Biochemist: The target is a redoxin domain-containing protein from the Parcubacteria group.

Its sequence is: MRAPEFITDGEKWLNSEPLKLADLKGKVVLIKFWTFMCSWCQQDLPGIMEIEKKYKDRGLIVLGVHSPETTFERDIEALKKQMKVLKVDFPVLTDNARQNWKAYKVENWPAYYLIDKNGDIVFNILGPGVEGQLEEEVKKLI

The starting minibinder is: MTEEEIEKLLEQLDFDEENEIIVVYYKGKLKKLPVEKDDEEEFEENLEEIEETLIEEGIEDWVIMALDEEGNILKTISSN

This is the structural model for those sequences.
């Protein structure tokens, strides 16, 4: 299934310049749907960043899509502060209007989508505690 | 929430020396906001904004707990 292109109207990229999935063909993309007060999302962060570190030189791009649960979580300045506290260093797209949430048909937080080099979603899973499965699937695609 | 339920919830939390934590609990959901210690103004602002958000969204039966970096309860705010 072709991955939906990011919907960015009224949203911002943090920790990077704007990115498009169309420009990332040839790379494997791991997307984390999260929100900064989500305890399970926080639990998975160290393992996800470890995967990023291991495989970035082999063609893995890790991206976050921040889809708020509450209106407090729509506050971009609060998100920036929390990314520093949680040490999130991968690029994050804000999804305050939940357009990407809807396009990917996300059901709960945290959610992970793995996109192959052709731009197709080939695996998705709800966390927490799925870092090992994600790494196994990443290895198959890089 | 009962005292027993609060104690079980607190056992699930991870504490470190760098951060205080605001915890929000409603309908089986645990949310947490680590805040760098010694930023008392941000901590209080976050408490107020979170409470306002829960009320404005019509969320019922919630608890907010402010915890220090050692897990001691500094403040509890509840909907009831």
């Amino acid at each position: 299934m072709r991955a939906p292109e990011f919907i960015t109207d009224g949203e911002k990229w943090l920790n990077s310049e704007p990115l498009k999935l169309a420009d990332l063909k040839g790379k494997v993309v791991l997307i984390k749907f999260w929100t900064f007060m989500c305890s399970w999302c926080q639990q998975d962060l160290p393992g996800i960043m470890e995967i990023e570190k291991k495989y970035k030189d082999r063609g893995l791009i890790v991206l976050g899509v921040h889809s708020p649960e509450t209106t407090f979580e729509r506050d971009i300045e609060a998100l920036k502060k929390q990314m520093k506290v949680l040490k999130v260093d991968f690029p994050v797209l804000t999804d305050n209007a939940r357009q990407n949430w809807k396009a990917y048909k996300v059901e709960n937080w945290p959610a992970y989508y793995l996109i192959d080099k052709n731009g197709d979603i080939v695996f998705n899973i709800l966390g927490p505690g799925v870092e090992g499965q994600l790494e196994e699937e990443v290895k198959k695609l890089i | 929430m009962t005292e027993e339920e609060i104690e079980k919830l607190l056992e699930q939390l991870d504490f470190d020396e760098e951060n205080e934590i605001i915890v929000v609990y409603y309908k089986g959901k645990l949310k947490k906001l680590p805040v760098e210690k010694d930023d008392e103004e941000e901590f209080e602002e976050n408490l107020e904004e979170i409470e306002e958000t829960l009320i404005e969204e019509g969320i019922e039966d919630w608890v907010i707990m402010a915890l220090d970096e050692e897990g001691n309860i500094l403040k509890t705010i509840s909907s009831n």

Structural biologist: All structures and outcomes here are computed predictions, unverified by measurement.

Biochemist: In the first trial, what do the binder swaps L33A and E49Q do to the strength of the complex?

Structural biologist: They are predicted to weaken it greatly. L33, on binder strand 2, nestles against the target's F36, M37, F72 and Q82, while E49, on helix 2, touches that same F72. The variant has no reliable placement. Alanine probably leaves a hydrophobic hollow unfilled, though E49Q may contribute. The start remains our working design.

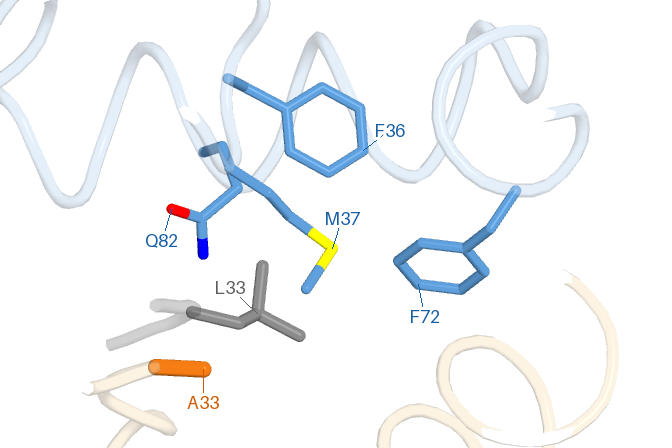
L33A is overlaid on the earlier pose, with the old side chain gray, the new one orange, and target F36, M37, F72 and Q82 blue. These views use one predicted model apiece and draw its polar contacts as dashes; only those that persist from model to model count as bonds in the text.

Biochemist: Does E42W with E57N make the binder stick better?

Structural biologist: No, predicted binding is much worse. Both sit on helix 2, where E42 touches target K81, and E57 rests against target T70 and hydrogen-bonds to T71. No dependable pose emerges afterward. Asparagine may be too short for those bonds, and tryptophan may be too bulky.

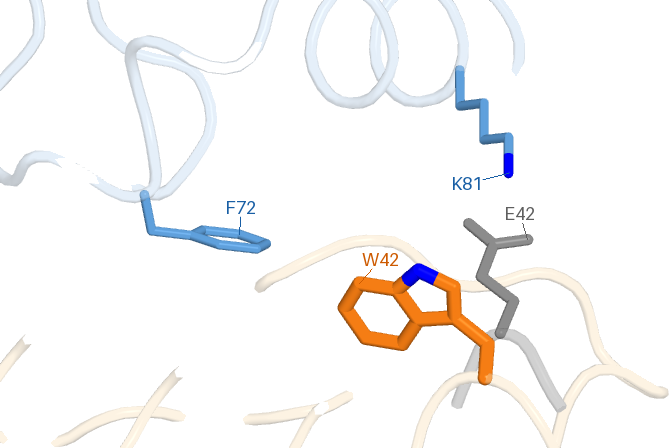
E42W is overlaid on the earlier pose beside target F72 and K81.

Biochemist: Should L30V with L33N be considered a gain-of-binding variant?

Structural biologist: No, it shows a large predicted loss, and its placement is uncertain. On strand 2, L30 only grazes target M37 and S39, so I suspect L33N more: it puts a polar amide where leucine meets a largely hydrophobic patch.

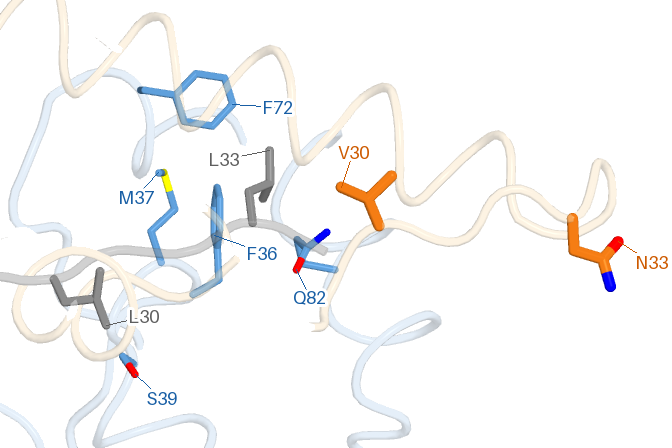
L33N and L30V are overlaid on the earlier pose with target F36, M37, S39, F72 and Q82.

Biochemist: Compared with the working design, does K32I improve binding?

Structural biologist: Yes, predicted binding improves, and K32I is carried forward. This strand 2 position keeps its backbone hydrogen bonds to target M37 and Q42 and its contact with S39, but stops packing against Q42. Binder K29 also settles against target E69. Isoleucine favors strands, so it may steady the backbone that makes those bonds.

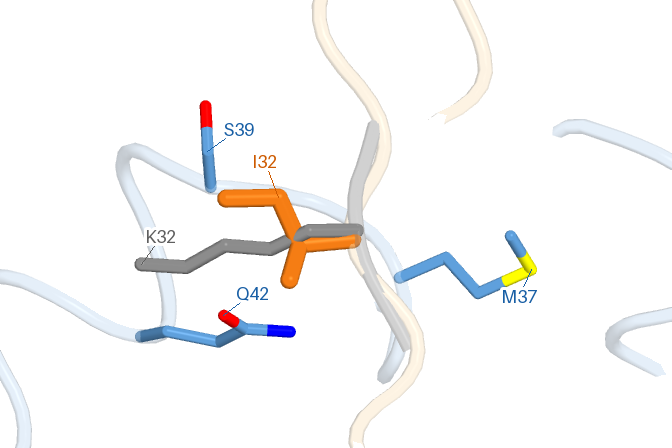
K32I is shown with target M37, S39 and Q42.

Biochemist: What is the expected outcome of I32L with E57N?

Structural biologist: Probably much diminished binding. Leucine preserves the contacts at position 32, but N57 loses the packing against target T70 and the hydrogen bonds to T71. That suggests glutamate's reach matters, although leucine's lower preference for strands could also count.

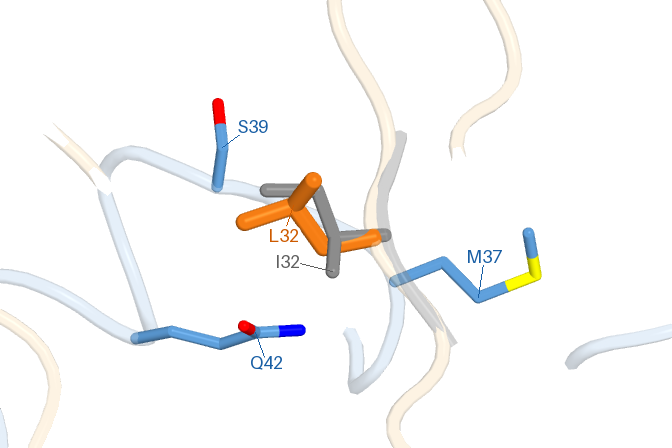
I32L is shown with target M37, S39 and Q42.

Biochemist: What's I50Y likely to do to binding?

Structural biologist: Likely diminish it sharply, by the prediction. On helix 2, either residue lies against target M37 and F72, and binder N46 even gains contact with F72. The contacts don't explain the drop; perhaps a large ring with a hydroxyl fits this hydrophobic spot poorly.

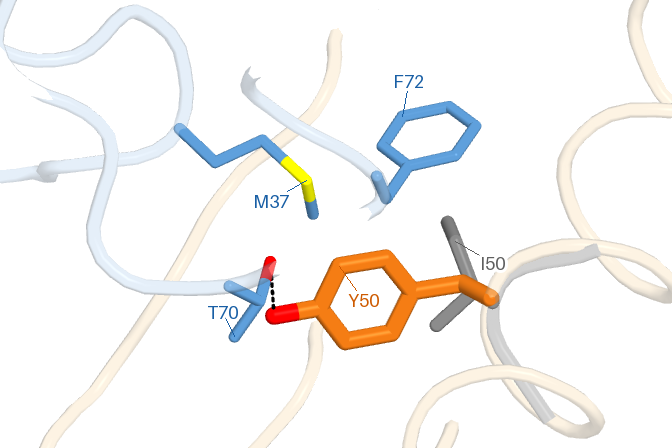
I50Y is shown with target M37, T70 and F72.

Biochemist: What do K31D and E42R do to the strength of the complex?

Structural biologist: They weaken it greatly in the model. K31, on strand 2, forms salt bridges with target E69 and E73, and in the working design E42 forms one with target K81. The swaps put like charges together at both sites. Repulsion plausibly outweighs the new hydrogen bond from R42 to target Q82.

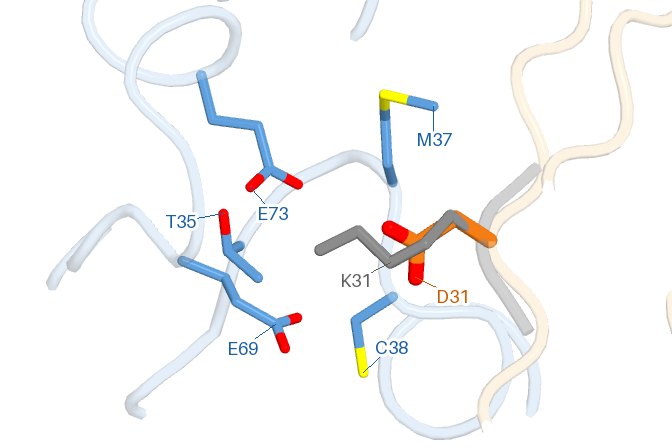
K31D is shown with target M37, E69 and E73.

Biochemist: Does N19T with K31I make the binder stick better?

Structural biologist: No, modelled binding is far worse, with no trustworthy pose. N19, on strand 1, only brushes target V85. Isoleucine cannot replace K31's salt bridges and may sit poorly beside the target's glutamates, but the effects of the two swaps can't be separated.

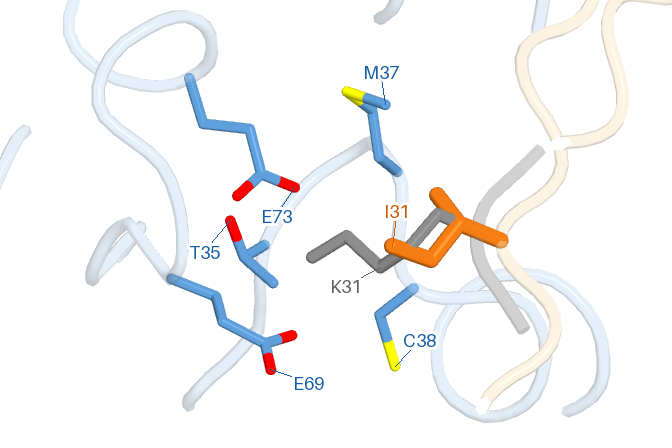
K31I is shown with target M37, E69 and E73.

Biochemist: Is L30F with L33I a gain-of-binding variant?

Structural biologist: No, it is predicted to lose heavily, and it can't be placed reliably. In the working design, L30's backbone hydrogen-bonds to target S39, and L33 fills the patch around target F36 and F72. Isoleucine is hydrophobic too, so leucine's shape may matter at 33, or the ring at 30 may be the trouble.

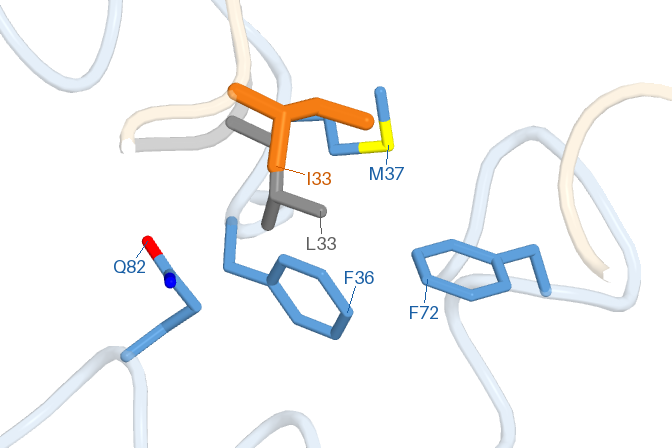
L33I is overlaid on the earlier pose with target F36, M37, F72 and Q82.

Biochemist: Against the working design, does the version with L9I and N46Y bind better?

Structural biologist: No, predicted binding declines steeply. Position 9, on helix 1, has no lasting target contact before or after. On helix 2, Y46 packs against target F72 and A78, where asparagine only skims F72, and binder V24 gains contact with target M37. However, binder Y26 loses its hydrogen bond to target E69, and binder K29 its packing there. The added bulk may shift the binder.

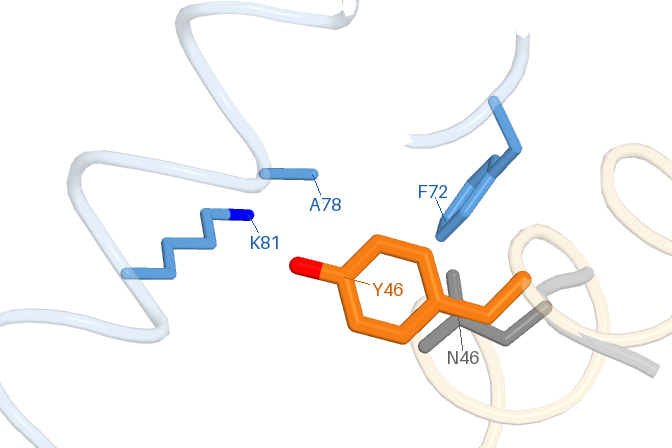
N46Y is shown with target F72, A78 and K81.

Biochemist: What is the expected outcome of L30H?

Structural biologist: Probably diminished binding. The backbone hydrogen bond to target S39 survives, while packing against target E69 passes from binder K29 to K31. Those small changes offer no clear explanation.

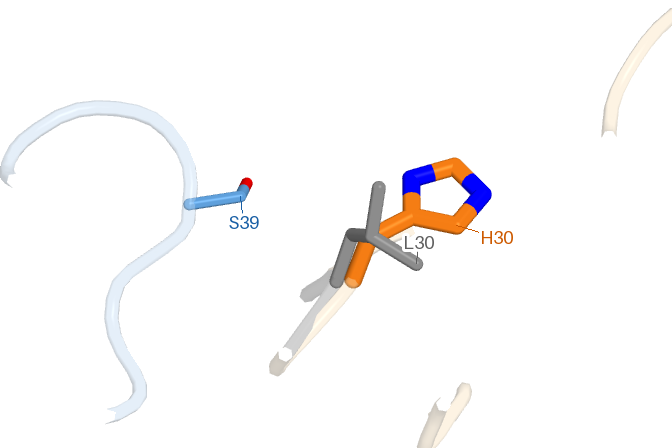
L30H is shown with target S39.

Biochemist: What are K31N and I50L likely to do to binding?

Structural biologist: Likely enhance it, according to the model, so both join the working design. N31 still touches target M37 but gives up the salt bridges to E69 and E73, which thus appear dispensable here. L50 keeps contact with target M37 and F72. Binder V24 gains packing against target M37, and binder Y26 against target E69. The surfaces may fit more closely, but neither swap can take the credit alone.

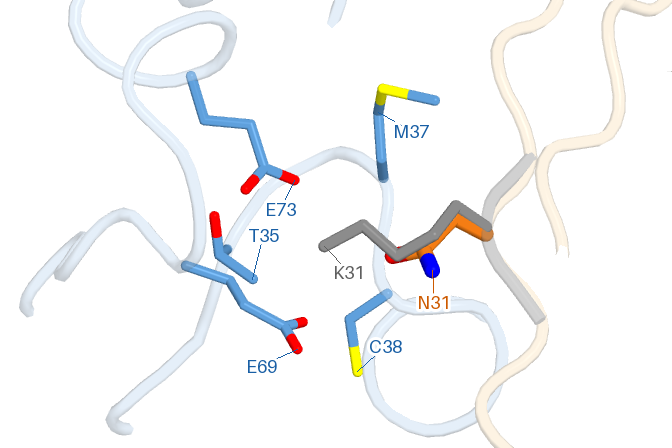
K31N is shown with target M37, E69 and E73.

Biochemist: What does L50M do to the strength of the complex?

Structural biologist: Nothing notable is predicted, so leucine stays. Methionine also meets target M37 and F72, and binder L13 picks up contact with target Q42. A flexible hydrophobic side chain of similar size seems to serve equally well.

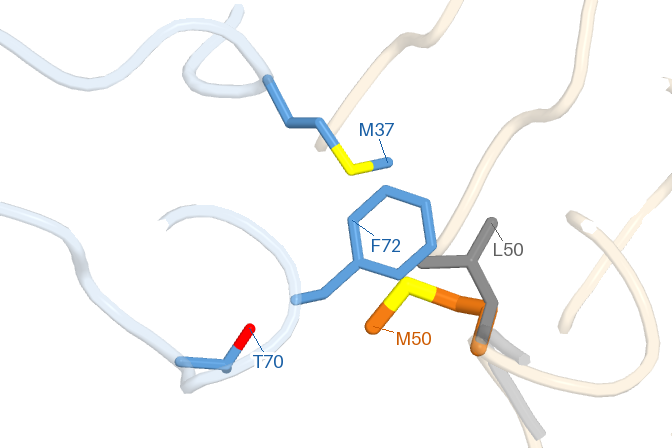
L50M is shown with target M37, T70 and F72.

Biochemist: Does L30I with E49R make the binder stick better?

Structural biologist: Yes, it improves predicted binding, and both swaps are kept. R49 still lies against target F72 and adds a salt bridge to D75, an acidic target residue that glutamate would tend to repel. I30 retains the backbone hydrogen bonds to target S39, though not the packing. On helix 1, L9 now meets target S39 and Q43, and L13 meets target Q42, while binder V24 leaves target M37. The charge match is an appealing explanation, but it isn't isolated.

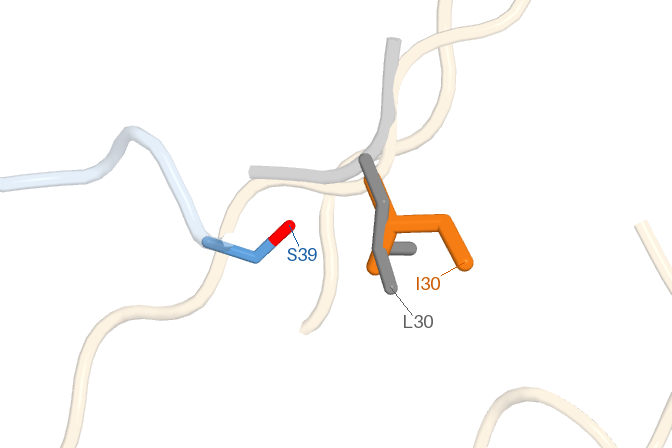
L30I is shown with target S39.

Biochemist: Should Y26L be considered a gain-of-binding variant?

Structural biologist: No, it loses binding in the prediction. Y26, on strand 1, both leans on target E69 and hydrogen-bonds to it. Leucine is shorter, lacks the hydroxyl and hardly reaches that glutamate. Renewed contact between binder V24 and target M37 apparently doesn't compensate.

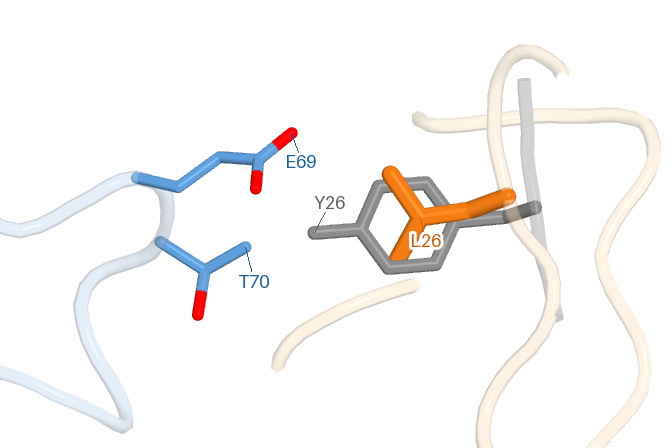
Y26L is shown with target E69 and T70.

Biochemist: Compared with the working design, does R49M with E57L improve binding?

Structural biologist: No, computed binding falls a long way, and no convincing pose remains. Methionine cannot make R49's salt bridge to target D75, nor can leucine supply E57's hydrogen bonds to target T71. Helix 2 probably depends on one or both of these polar anchors.

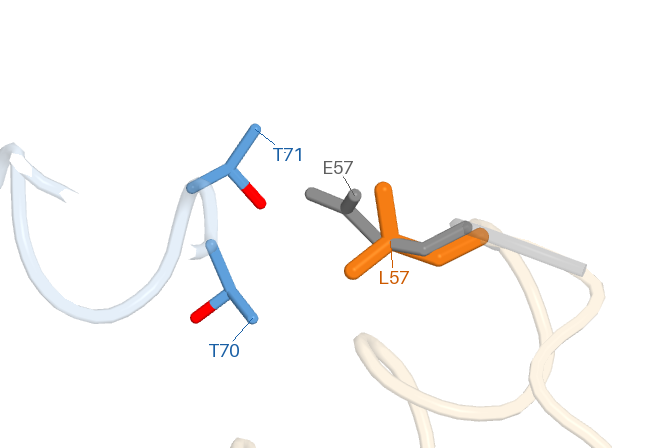
E57L is overlaid on the earlier pose beside target T70 and T71.

Biochemist: What is the expected outcome of L50Y?

Structural biologist: Probably diminished binding. Tyrosine touches target M37 and F72 just as leucine does, so the contacts give no reason. Together with I50Y, it suggests that this site prefers a smaller, nonpolar side chain.

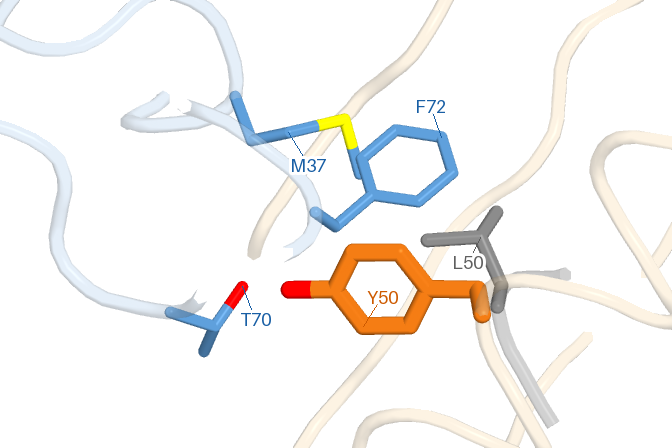
L50Y is shown with target M37, T70 and F72.

Biochemist: Which design comes out best overall?

Structural biologist: The one carrying L30I, K31N, K32I, E49R and I50L. It is predicted to bind far better than the start, and its interface is modelled with confidence.

Its sequence is: MTEEEIEKLLEQLDFDEENEIIVVYYKGKINILPVEKDDEEEFEENLERLEETLIEEGIEDWVIMALDEEGNILKTISSN

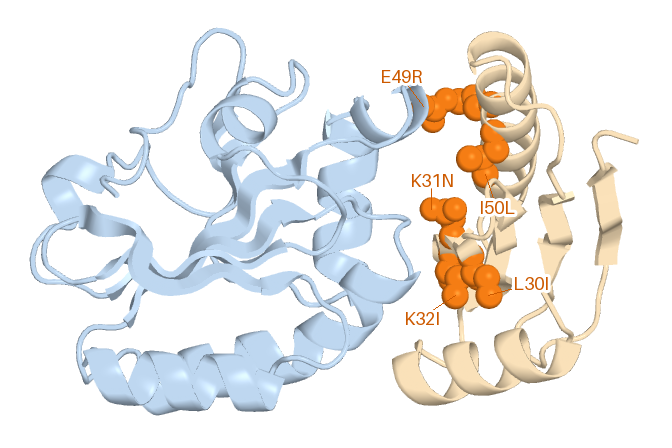
The whole final complex is shown with the target pale blue, the binder pale orange, and side chains that differ from the start as orange spheres.

Biochemist: So what does this target want from a binder?

Structural biologist: The predictions favor a strand whose backbone, at positions 30 and 32, hydrogen-bonds to target S39, M37 and Q42. Isoleucine is favored at 32 and accommodated at 30. Beside that strand, target M37 and F72 are best covered by leucine at binder position 33 and leucine or methionine at 50. Binder P34 extends the contact to target Q82 and V85, and binder L9 and L13 lie along the target helix bearing Q43.

Around that hydrophobic center, they favor matched polar partners: binder Y26 and K29 for target E69, binder E57 for target T71, binder R49 for target D75, and binder E42 for target K81. A neutral asparagine is acceptable at binder position 31.

They argue against tyrosine at 50, leucine at 26 and histidine at 30. With less certainty, because those swaps come in pairs, they also disfavor replacing L33 or E57, putting aspartate or isoleucine at 31, putting arginine or tryptophan at 42, and adding tyrosine at 46.